Mutating a nanobody against a YggL family protein

The target, a YggL family protein from Uliginosibacterium sp.: METTKVSRNRVRRLNTRQRKKLYLGEFQELLFELRVEFRTPLEAGAYYQVWDPLILFIEARGLAVAGLGGRFPLAATDGLIFAANRGSPTDADRAAVLAWLEARPEVLSVAAGEFTDAWHGEGGL

The starting nanobody: QVQLVESGGGLVQAGGSLRLSCAASGFTSSIFKMAWYRQAPGKEREWVAAILIINGRTKYADSVKGRFTISRDNAKNTVYLQMNSLKPEDTAVYYCYVRQGGSYWGQGTQVTVSA

Predicted starting complex, target first:
């Protein structure tokens, strides 16, 4: 018996209920990794002066974040950006987060990863 | 220092139950996902179950749906895997996994299910 494989062509032929059940197509949930380096290691107070406005910016876009902390003084940090509810960040979201962080005087560099599956991927920086 | 400590593994007869625990410590910010993976001898590590921290949503591998339940104690930063109706093919080392920004793995706990 021929086994069913999930491909791009097959995804197009699946109905909405099937795609939702399999988390495919418009129902796949993606995230991206974010890495930030600071010009000098930040103590907790200085870090939260960056972090609090960042979280507000991210939440205003319907997104959420995990990670982005660490042990102080903090020279670098990493985290994940994902949709606060069902869904995925967009290319525009990723670009906006990068631009926002690049504009911070405390930030030496920021990098965003490719979109990866939120549920099945192991991920790691 | 981040640590993941699994417990609750052991030997059980088919049809029996076990409850695995994974206590996470040393995390200073929000966790995205906590999950269980398993690896049988000679096989690749496979995903078993996951819970997303922000919304409590869970997913399971088809092979364990209806038999296993993942849950988290928010106050203790601990994840559990309740394993019911165990089968010999569930025999594996079970690993706790946490994703925050990077990935963190426990040392594993052996589960052996005898016929």
């Amino acid at each position: 018996m021929e086994t069913t494989k999930v491909s791009r062509n097959r995804v197009r032929r699946l109905n909405t209920r099937q795609r939702k059940k399999l988390y495919l197509g418009e129902f796949q949930e993606l995230l991206f990794e974010l890495r930030v380096e600071f010009r000098t290691p930040l103590e907790a107070g200085a870090y939260y002066q960056v972090w609090d406005p960042l979280i507000l910016f991210i939440e205003a876009r319907g997104l959420a974040v995990a990670g982005l902390g660490g042990r102080f003084p903090l020279a670098a940090t990493d985290g994940l950006i994902f949709a606060a509810n069902r869904g995925s960040p967009t290319d525009a979201d990723r670009a906006a987060v990068l631009a926002w962080l690049e504009a911070r005087p405390e930030v030496l560099s920021v990098a965003a990863g490719e979109f990866t599956d939120a549920w099945h991927g192991e991920g790691g920086l | 220092q981040v640590q993941l400590v699994e417990s609750g593994g052991g030997l059980v007869q088919a049809g029996g139950s076990l409850r695995l625990s994974c206590a996470a410590s040393g995390f200073t910010s929000s966790i995205f996902k906590m999950a269980w993976y398993r690896q049988a001898p000679g096989k690749e590590r496979e995903w078993v179950a996951a819970i997303l921290i922000i919304n409590g949503r869970t997913k399971y591998a088809d092979s364990v749906k209806g038999r296993f339940t993942i849950s988290r104690d928010n106050a203790k930063n601990t994840v559990y895997l309740q394993m019911n109706s165990l089968k010999p093919e569930d025999t594996a080392v079970y690993y706790c996994y946490v994703r925050q920004g990077g990935s963190y793995w426990g040392q594993g706990t052996q589960v052996t299910v005898s016929a």

The site spans target strands bearing L31, A66, L80 and F82, with loops around Y23, G67, R86 and W119. At the start, the binder's CDR1 lies by G67 and the strands, CDR2 by W119, and CDR3 by L80. Numbering is sequential along each chain, rather than by an antibody scheme.

All structures and binding changes here are computed, not measured. Each variant mutates the best design so far and is compared with it.

Is predicted binding worse or better with S103->L in CDR3? Prediction: Much worse. Serine only grazes target E122, and with leucine the model cannot place the binder reliably. So faint a contact does not explain the loss. The starting design stays.

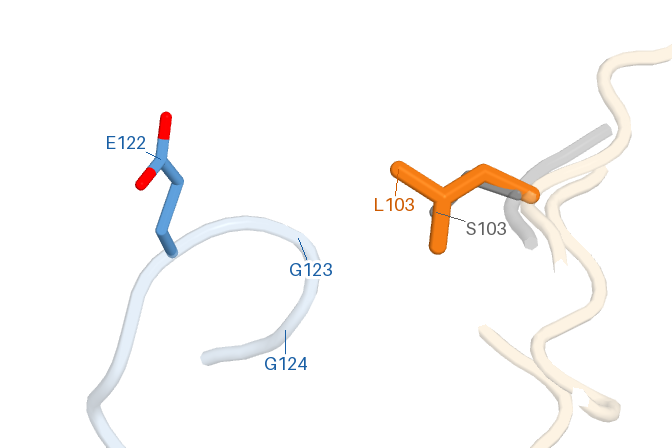
S103->L beside target E122, G123 and G124, with the old side chain gray, the new one orange and target residues blue. Throughout, dashed lines are the polar contacts of just the one model drawn; some don't hold up in repeat predictions, and the text doesn't count them.

If S29->L in CDR1 and R99->Y and G101->A in CDR3 were made, would you expect a stronger or weaker binder? Prediction: Weaker. Binder L29 extends serine's contact with target G67 to W51 and L68, while A101 only brushes the target. Y99 still lies on target L80 but lacks arginine's salt bridge to E33. The binder shifts, and its W47 and Y97 leave target H120 and E122. No single mutation can be blamed, and none is kept.

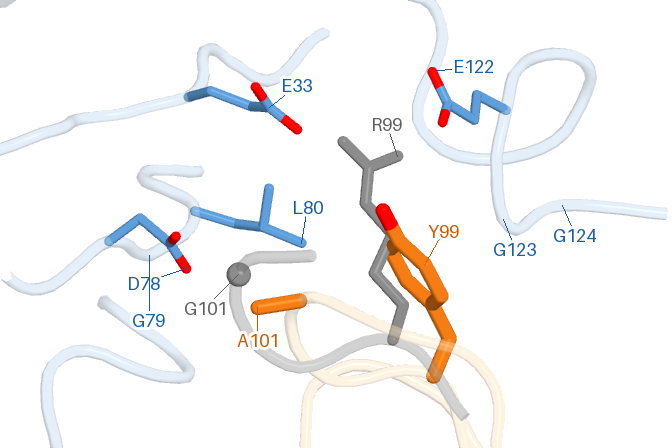
R99->Y and G101->A near target E33, D78 and L80.

Do R57->H in CDR2 and Y97->K and R99->K in CDR3 help or hurt? Prediction: They help. Binder R57 forms a salt bridge with target E29 but sits near the positive R86. Histidine, mostly neutral, hydrogen-bonds to E29 and rests against target Y23 and R86, plausibly easing repulsion. K97 gives up tyrosine's contact with target E122, and K99 keeps L80 without the E33 salt bridge. The binder shifts, and its T58 gains a backbone hydrogen bond to target Y23. The three mutations share the credit and are carried forward.

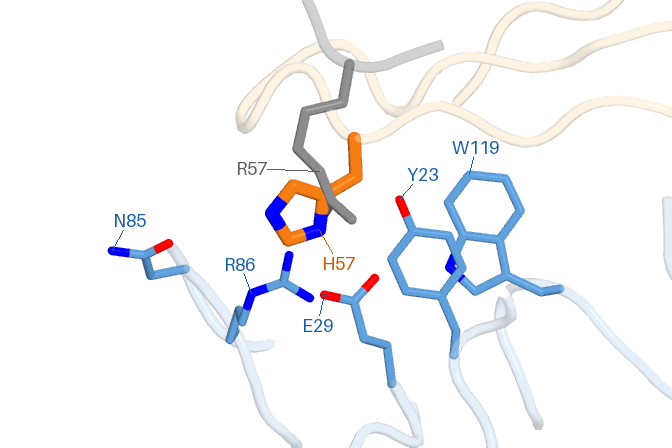
R57->H among target Y23, E29, R86 and W119.

Is reversing just one, with H57->R, likely to harm binding? Prediction: Yes, likely very harmful. Histidine's contacts with target Y23, E29 and R86 give way to no dependable binding arrangement. This suggests histidine matters to the preceding gain, and it stays.

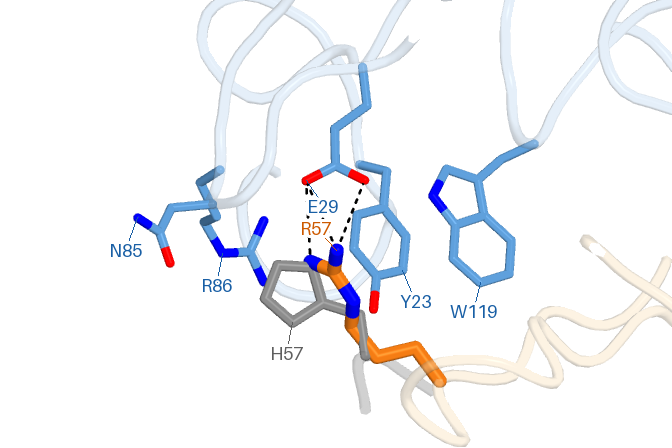
H57->R near target Y23, E29 and R86.

Is predicted binding worse or better when H57->R comes with L52->F in CDR2 and K97->Y? Prediction: Worse. Binder F52 lies on target W119 as leucine does, and Y97 finds no lasting partner. R57 hydrogen-bonds to target Y23 but loses histidine's bond to E29. The binder moves, breaking hydrogen bonds from its S30, K33 and T58. All three mutations are dropped.

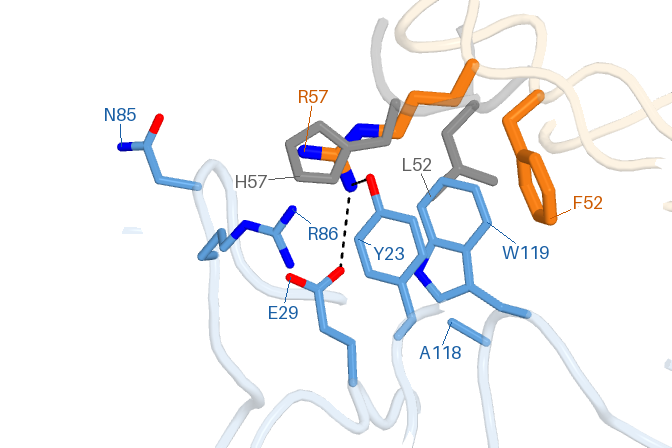
H57->R and L52->F near target Y23, E29 and W119.

With T28->Y and S29->Y in CDR1 and Q100->L in CDR3, would you expect a stronger or weaker binder? Prediction: Much weaker. Binder Y29 reaches the target's aromatic Y47, Y48 and W51 but loses serine's hydrogen bond to the G67 backbone. Y28 and L100 hardly meet the target. As the binder shifts, its S30 loses target V65, and its H57 loses Y23 and E29. The new aromatic contacts apparently cannot make up for this, and the variant is set aside.

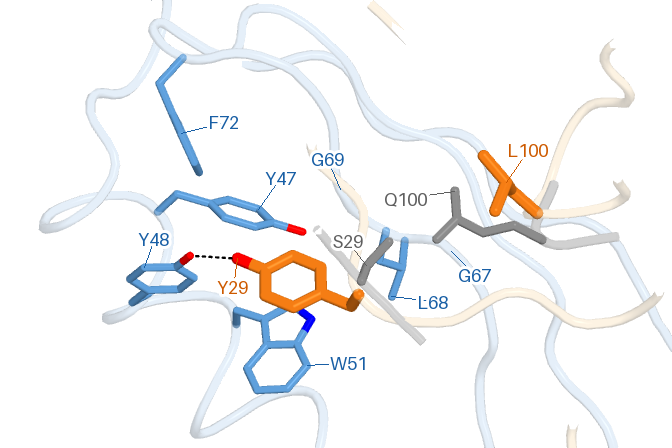
S29->Y and Q100->L near target Y47, Y48, W51 and G67.

Does T58->M in CDR2 help or hurt? Prediction: Neither. Both residues hydrogen-bond to target Y23 through the binder's backbone, which probably explains why the side chain matters little. T58 stays.

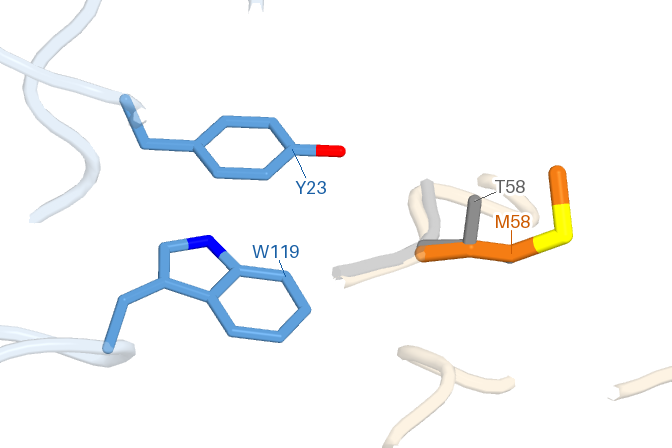
T58->M beside target Y23 and W119.

Is F32->E in CDR1 likely to harm binding? Prediction: Yes, likely very harmful. Phenylalanine sits against target L31, L80, F82 and A118, and glutamate leaves no credible complex. Burying a charge in that hydrophobic patch would cost its hydration with little in return. F32 stays.

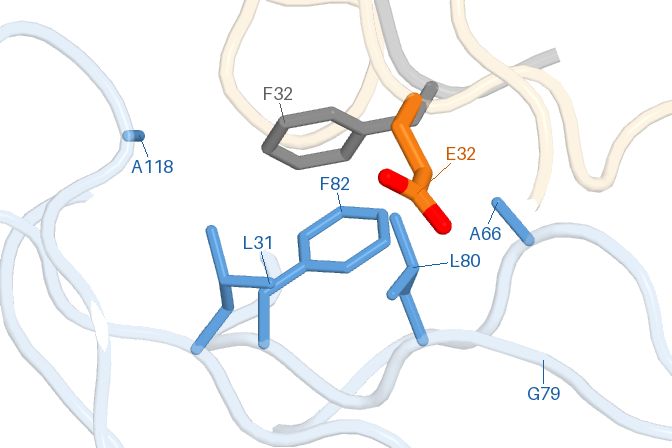
F32->E laid onto the earlier design's pose, by target L31, L80, F82 and A118.

Is predicted binding worse or better with S30->L, F32->I and L52->Y? Prediction: Much worse. No reliable placement emerges. Leucine cannot make binder S30's side-chain hydrogen bond to the target V65 backbone, isoleucine replaces the flat ring on the hydrophobic patch, and tyrosine adds bulk beside target W119. Any of these could contribute, and none is kept.

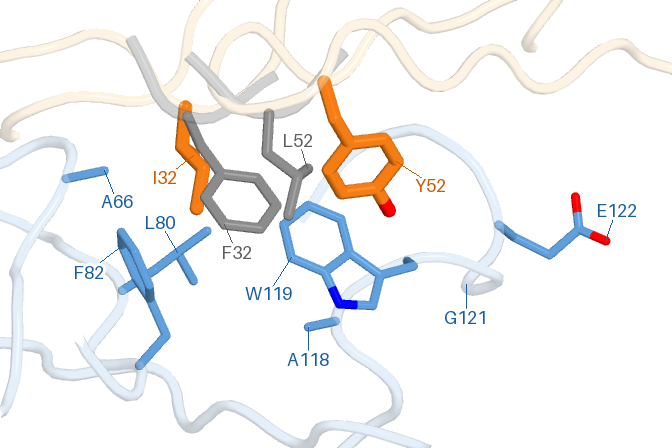
F32->I and L52->Y near target L80, F82 and W119.

If H57->W were made, would you expect a stronger or weaker binder? Prediction: Weaker. Tryptophan touches target L22, Y23, W119 and H120 but gives up the E29 hydrogen bond. The binder settles differently, losing the hydrogen bonds from its S30 to target V65 and its T58 to target Y23. The larger ring seems to fit only by displacing its neighbors, so H57 stays.

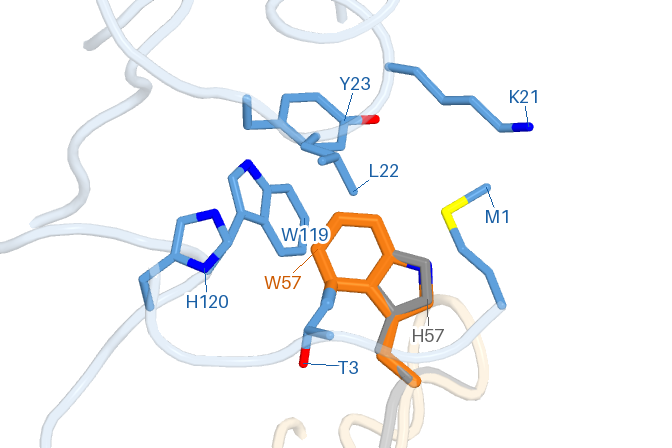
H57->W near target L22, Y23, W119 and H120, with the old binder laid onto the new pose.

Does F32->W help or hurt? Prediction: It hurts badly. Tryptophan keeps phenylalanine's partners and adds target A66. Yet binder S30 loses its bond to target V65, and binder K99 and Q100 come away from target L80 and G67. The patch may lack room for a larger ring, and F32 stays.

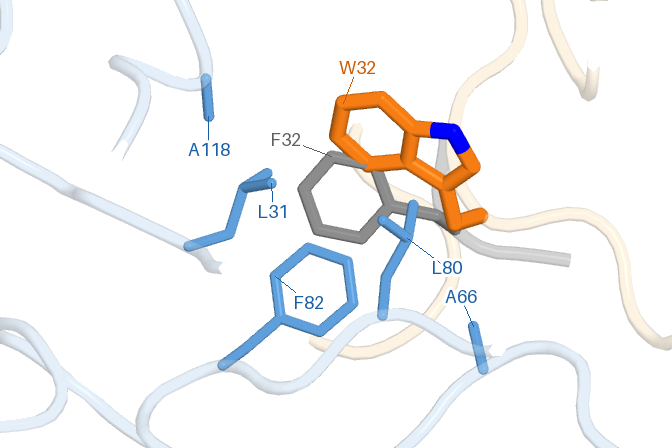
F32->W against target L31, A66, L80, F82 and A118.

Is G101->A on its own likely to harm binding? Prediction: No, likely beneficial. Glycine only skims target D78 and L80, whereas alanine's methyl group rests on D78, and binder L52 gains contact with target A118. Alanine may fill a small gap and stiffen CDR3. It also belonged to the losing variant with L29 and Y99, so a group's result need not hold for each member. A101 is carried forward.

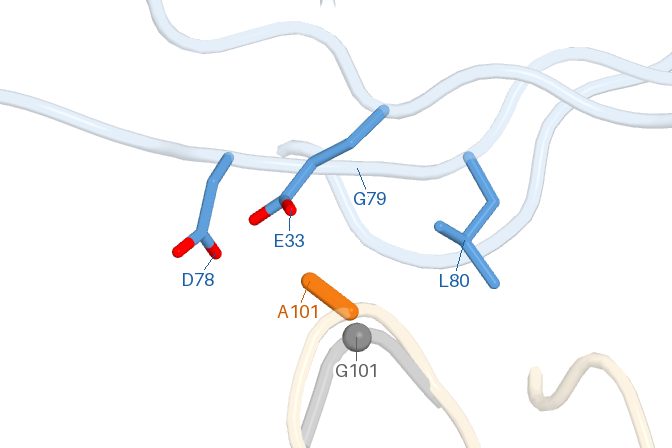
G101->A beside target D78 and L80.

With A101 in place, is predicted binding worse or better with H57->R? Prediction: Much worse. Histidine here hydrogen-bonds to both target E29 and R86. Arginine makes a salt bridge with E29, but loses target Y23 and brings its charge close to R86. The salt bridge apparently does not pay for those changes, and H57 stays.

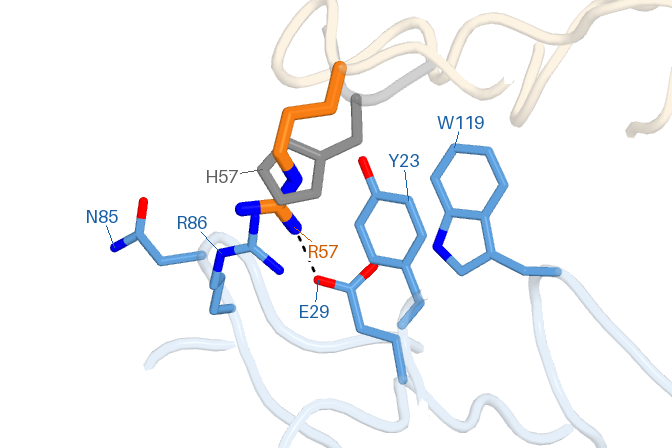
H57->R among target Y23, E29, N85 and R86.

If K99->R were made, would you expect a stronger or weaker binder? Prediction: Neither; comparable to before. Both long side chains lie on target L80, and arginine does not regain its original salt bridge to E33. This suggests R99->K contributed little to the earlier gain. K99 stays.

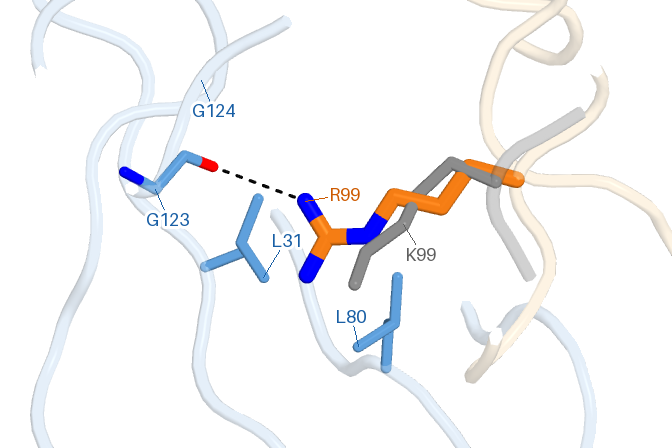
K99->R near target L31 and L80.

Does Q100->F help or hurt? Prediction: It hurts. Glutamine sits against target G67, while phenylalanine only brushes G67 and L80, and binder S29 loses its hydrogen bond to the G67 backbone. A rigid ring may fit poorly beside this exposed backbone. Q100 stays.

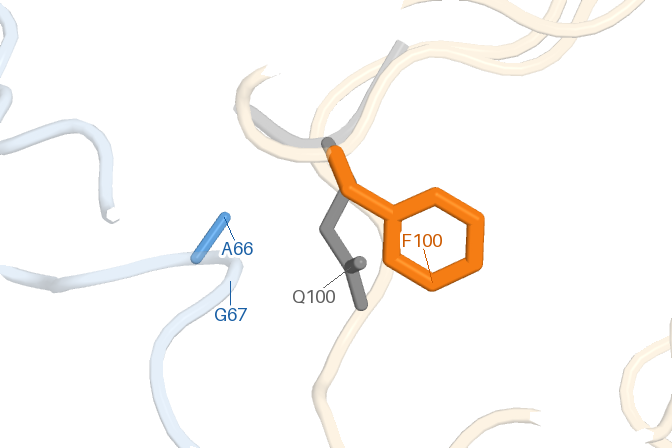
Q100->F beside target A66 and G67.

Is N55->S in CDR2 likely to harm binding? Prediction: No, likely beneficial. Asparagine hydrogen-bonds to target E29 and the N85 backbone, while serine only grazes A84 and N85. Binder H57 gains a hydrogen bond to N85, so the smaller neighbor may let it settle better, though the contacts do not fully explain the gain. S55 is carried forward.

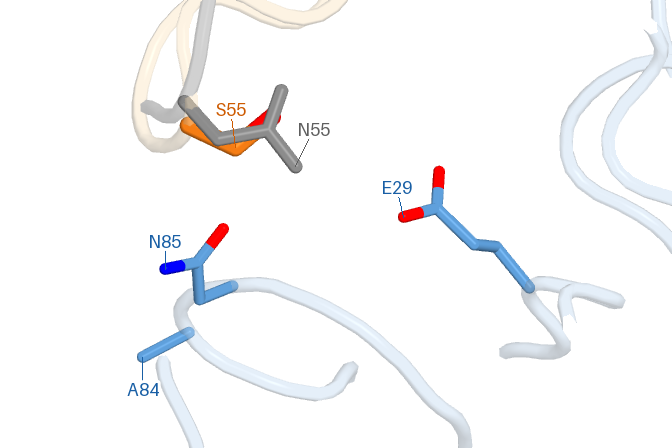
N55->S near target E29, A84 and N85.

Is predicted binding worse or better with K33->W in CDR1? Prediction: Much worse. Lysine hydrogen-bonds to the target A118 backbone, and with tryptophan the model finds no convincing fit. A broad ring probably cannot reach that backbone as a slender, flexible amine does. K33 stays.

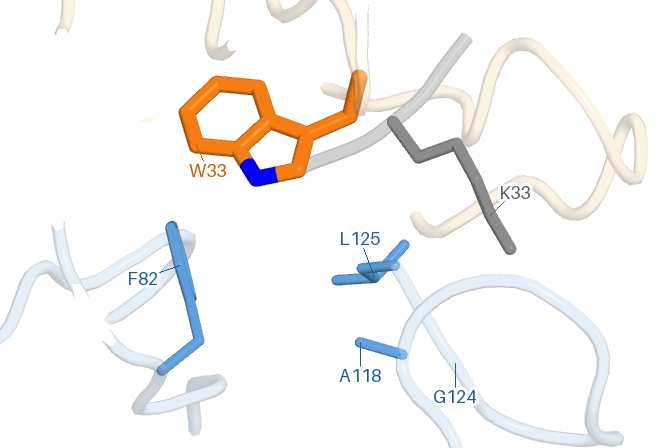
K33->W near target F82, A118 and L125.

If F32->L were made, would you expect a stronger or weaker binder? Prediction: Much weaker. Leucine still meets target L31, L80 and F82 but no longer A118, and binder T28 and S30 lose their hydrogen bonds to the target G70 and V65 backbones. Hydrophobicity alone seems insufficient, as phenylalanine's shape may also hold CDR1 in position. F32 stays.

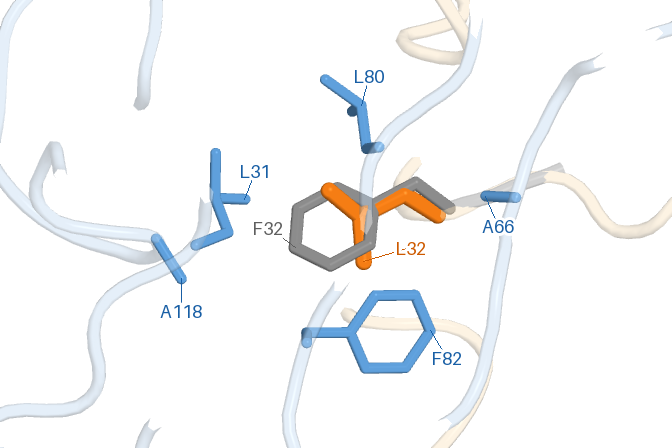
F32->L against target L31, L80, F82 and A118.

The best design overall carries N55->S, R57->H, Y97->K, R99->K and G101->A. Its predicted binding is far better than the start's, and its interface is modelled with confidence.

Its sequence: QVQLVESGGGLVQAGGSLRLSCAASGFTSSIFKMAWYRQAPGKEREWVAAILIISGHTKYADSVKGRFTISRDNAKNTVYLQMNSLKPEDTAVYYCKVKQAGSYWGQGTQVTVSA

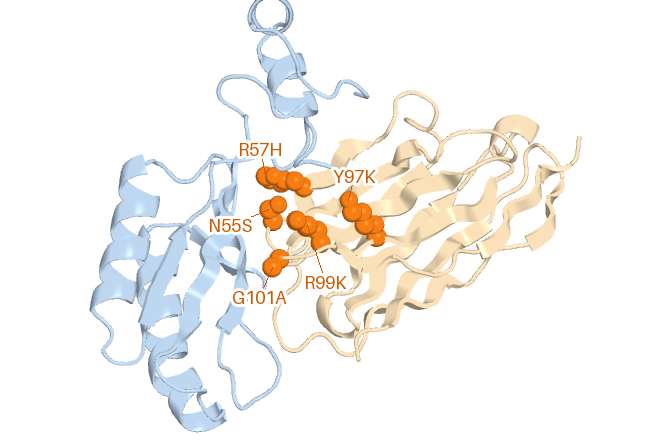
The final complex, with the target pale blue, the binder pale orange and side chains that differ from the start as orange spheres.

What, then, does this target want? The predictions favor phenylalanine at binder position 32, on target L31, L80, F82 and A118; charged, larger and smaller replacements all fare much worse. Nearby, they favor keeping the small polar T28, S29 and S30, which hydrogen-bond to the target backbone at G70, G67 and V65, although these positions change only in groups. Binder K33 is preferred over tryptophan for reaching the target A118 backbone.

In CDR2, they favor histidine at 57, among target Y23, E29, N85 and R86, with a small serine at 55. Binder L52 and K59 lie on target W119, and position 58, bonding through its backbone, accepts threonine or methionine. In CDR3, they favor lysine or arginine at 99 on target L80, glutamine at 100 by G67, and alanine at 101 on D78. Binder K97 bonds to the target L125 backbone, but its own contribution is never isolated.

The predictions argue against arginine at 57 beside target R86, leucine at 103, and bulky rings that add contacts while the binder's hydrogen bonds to the target backbone are lost.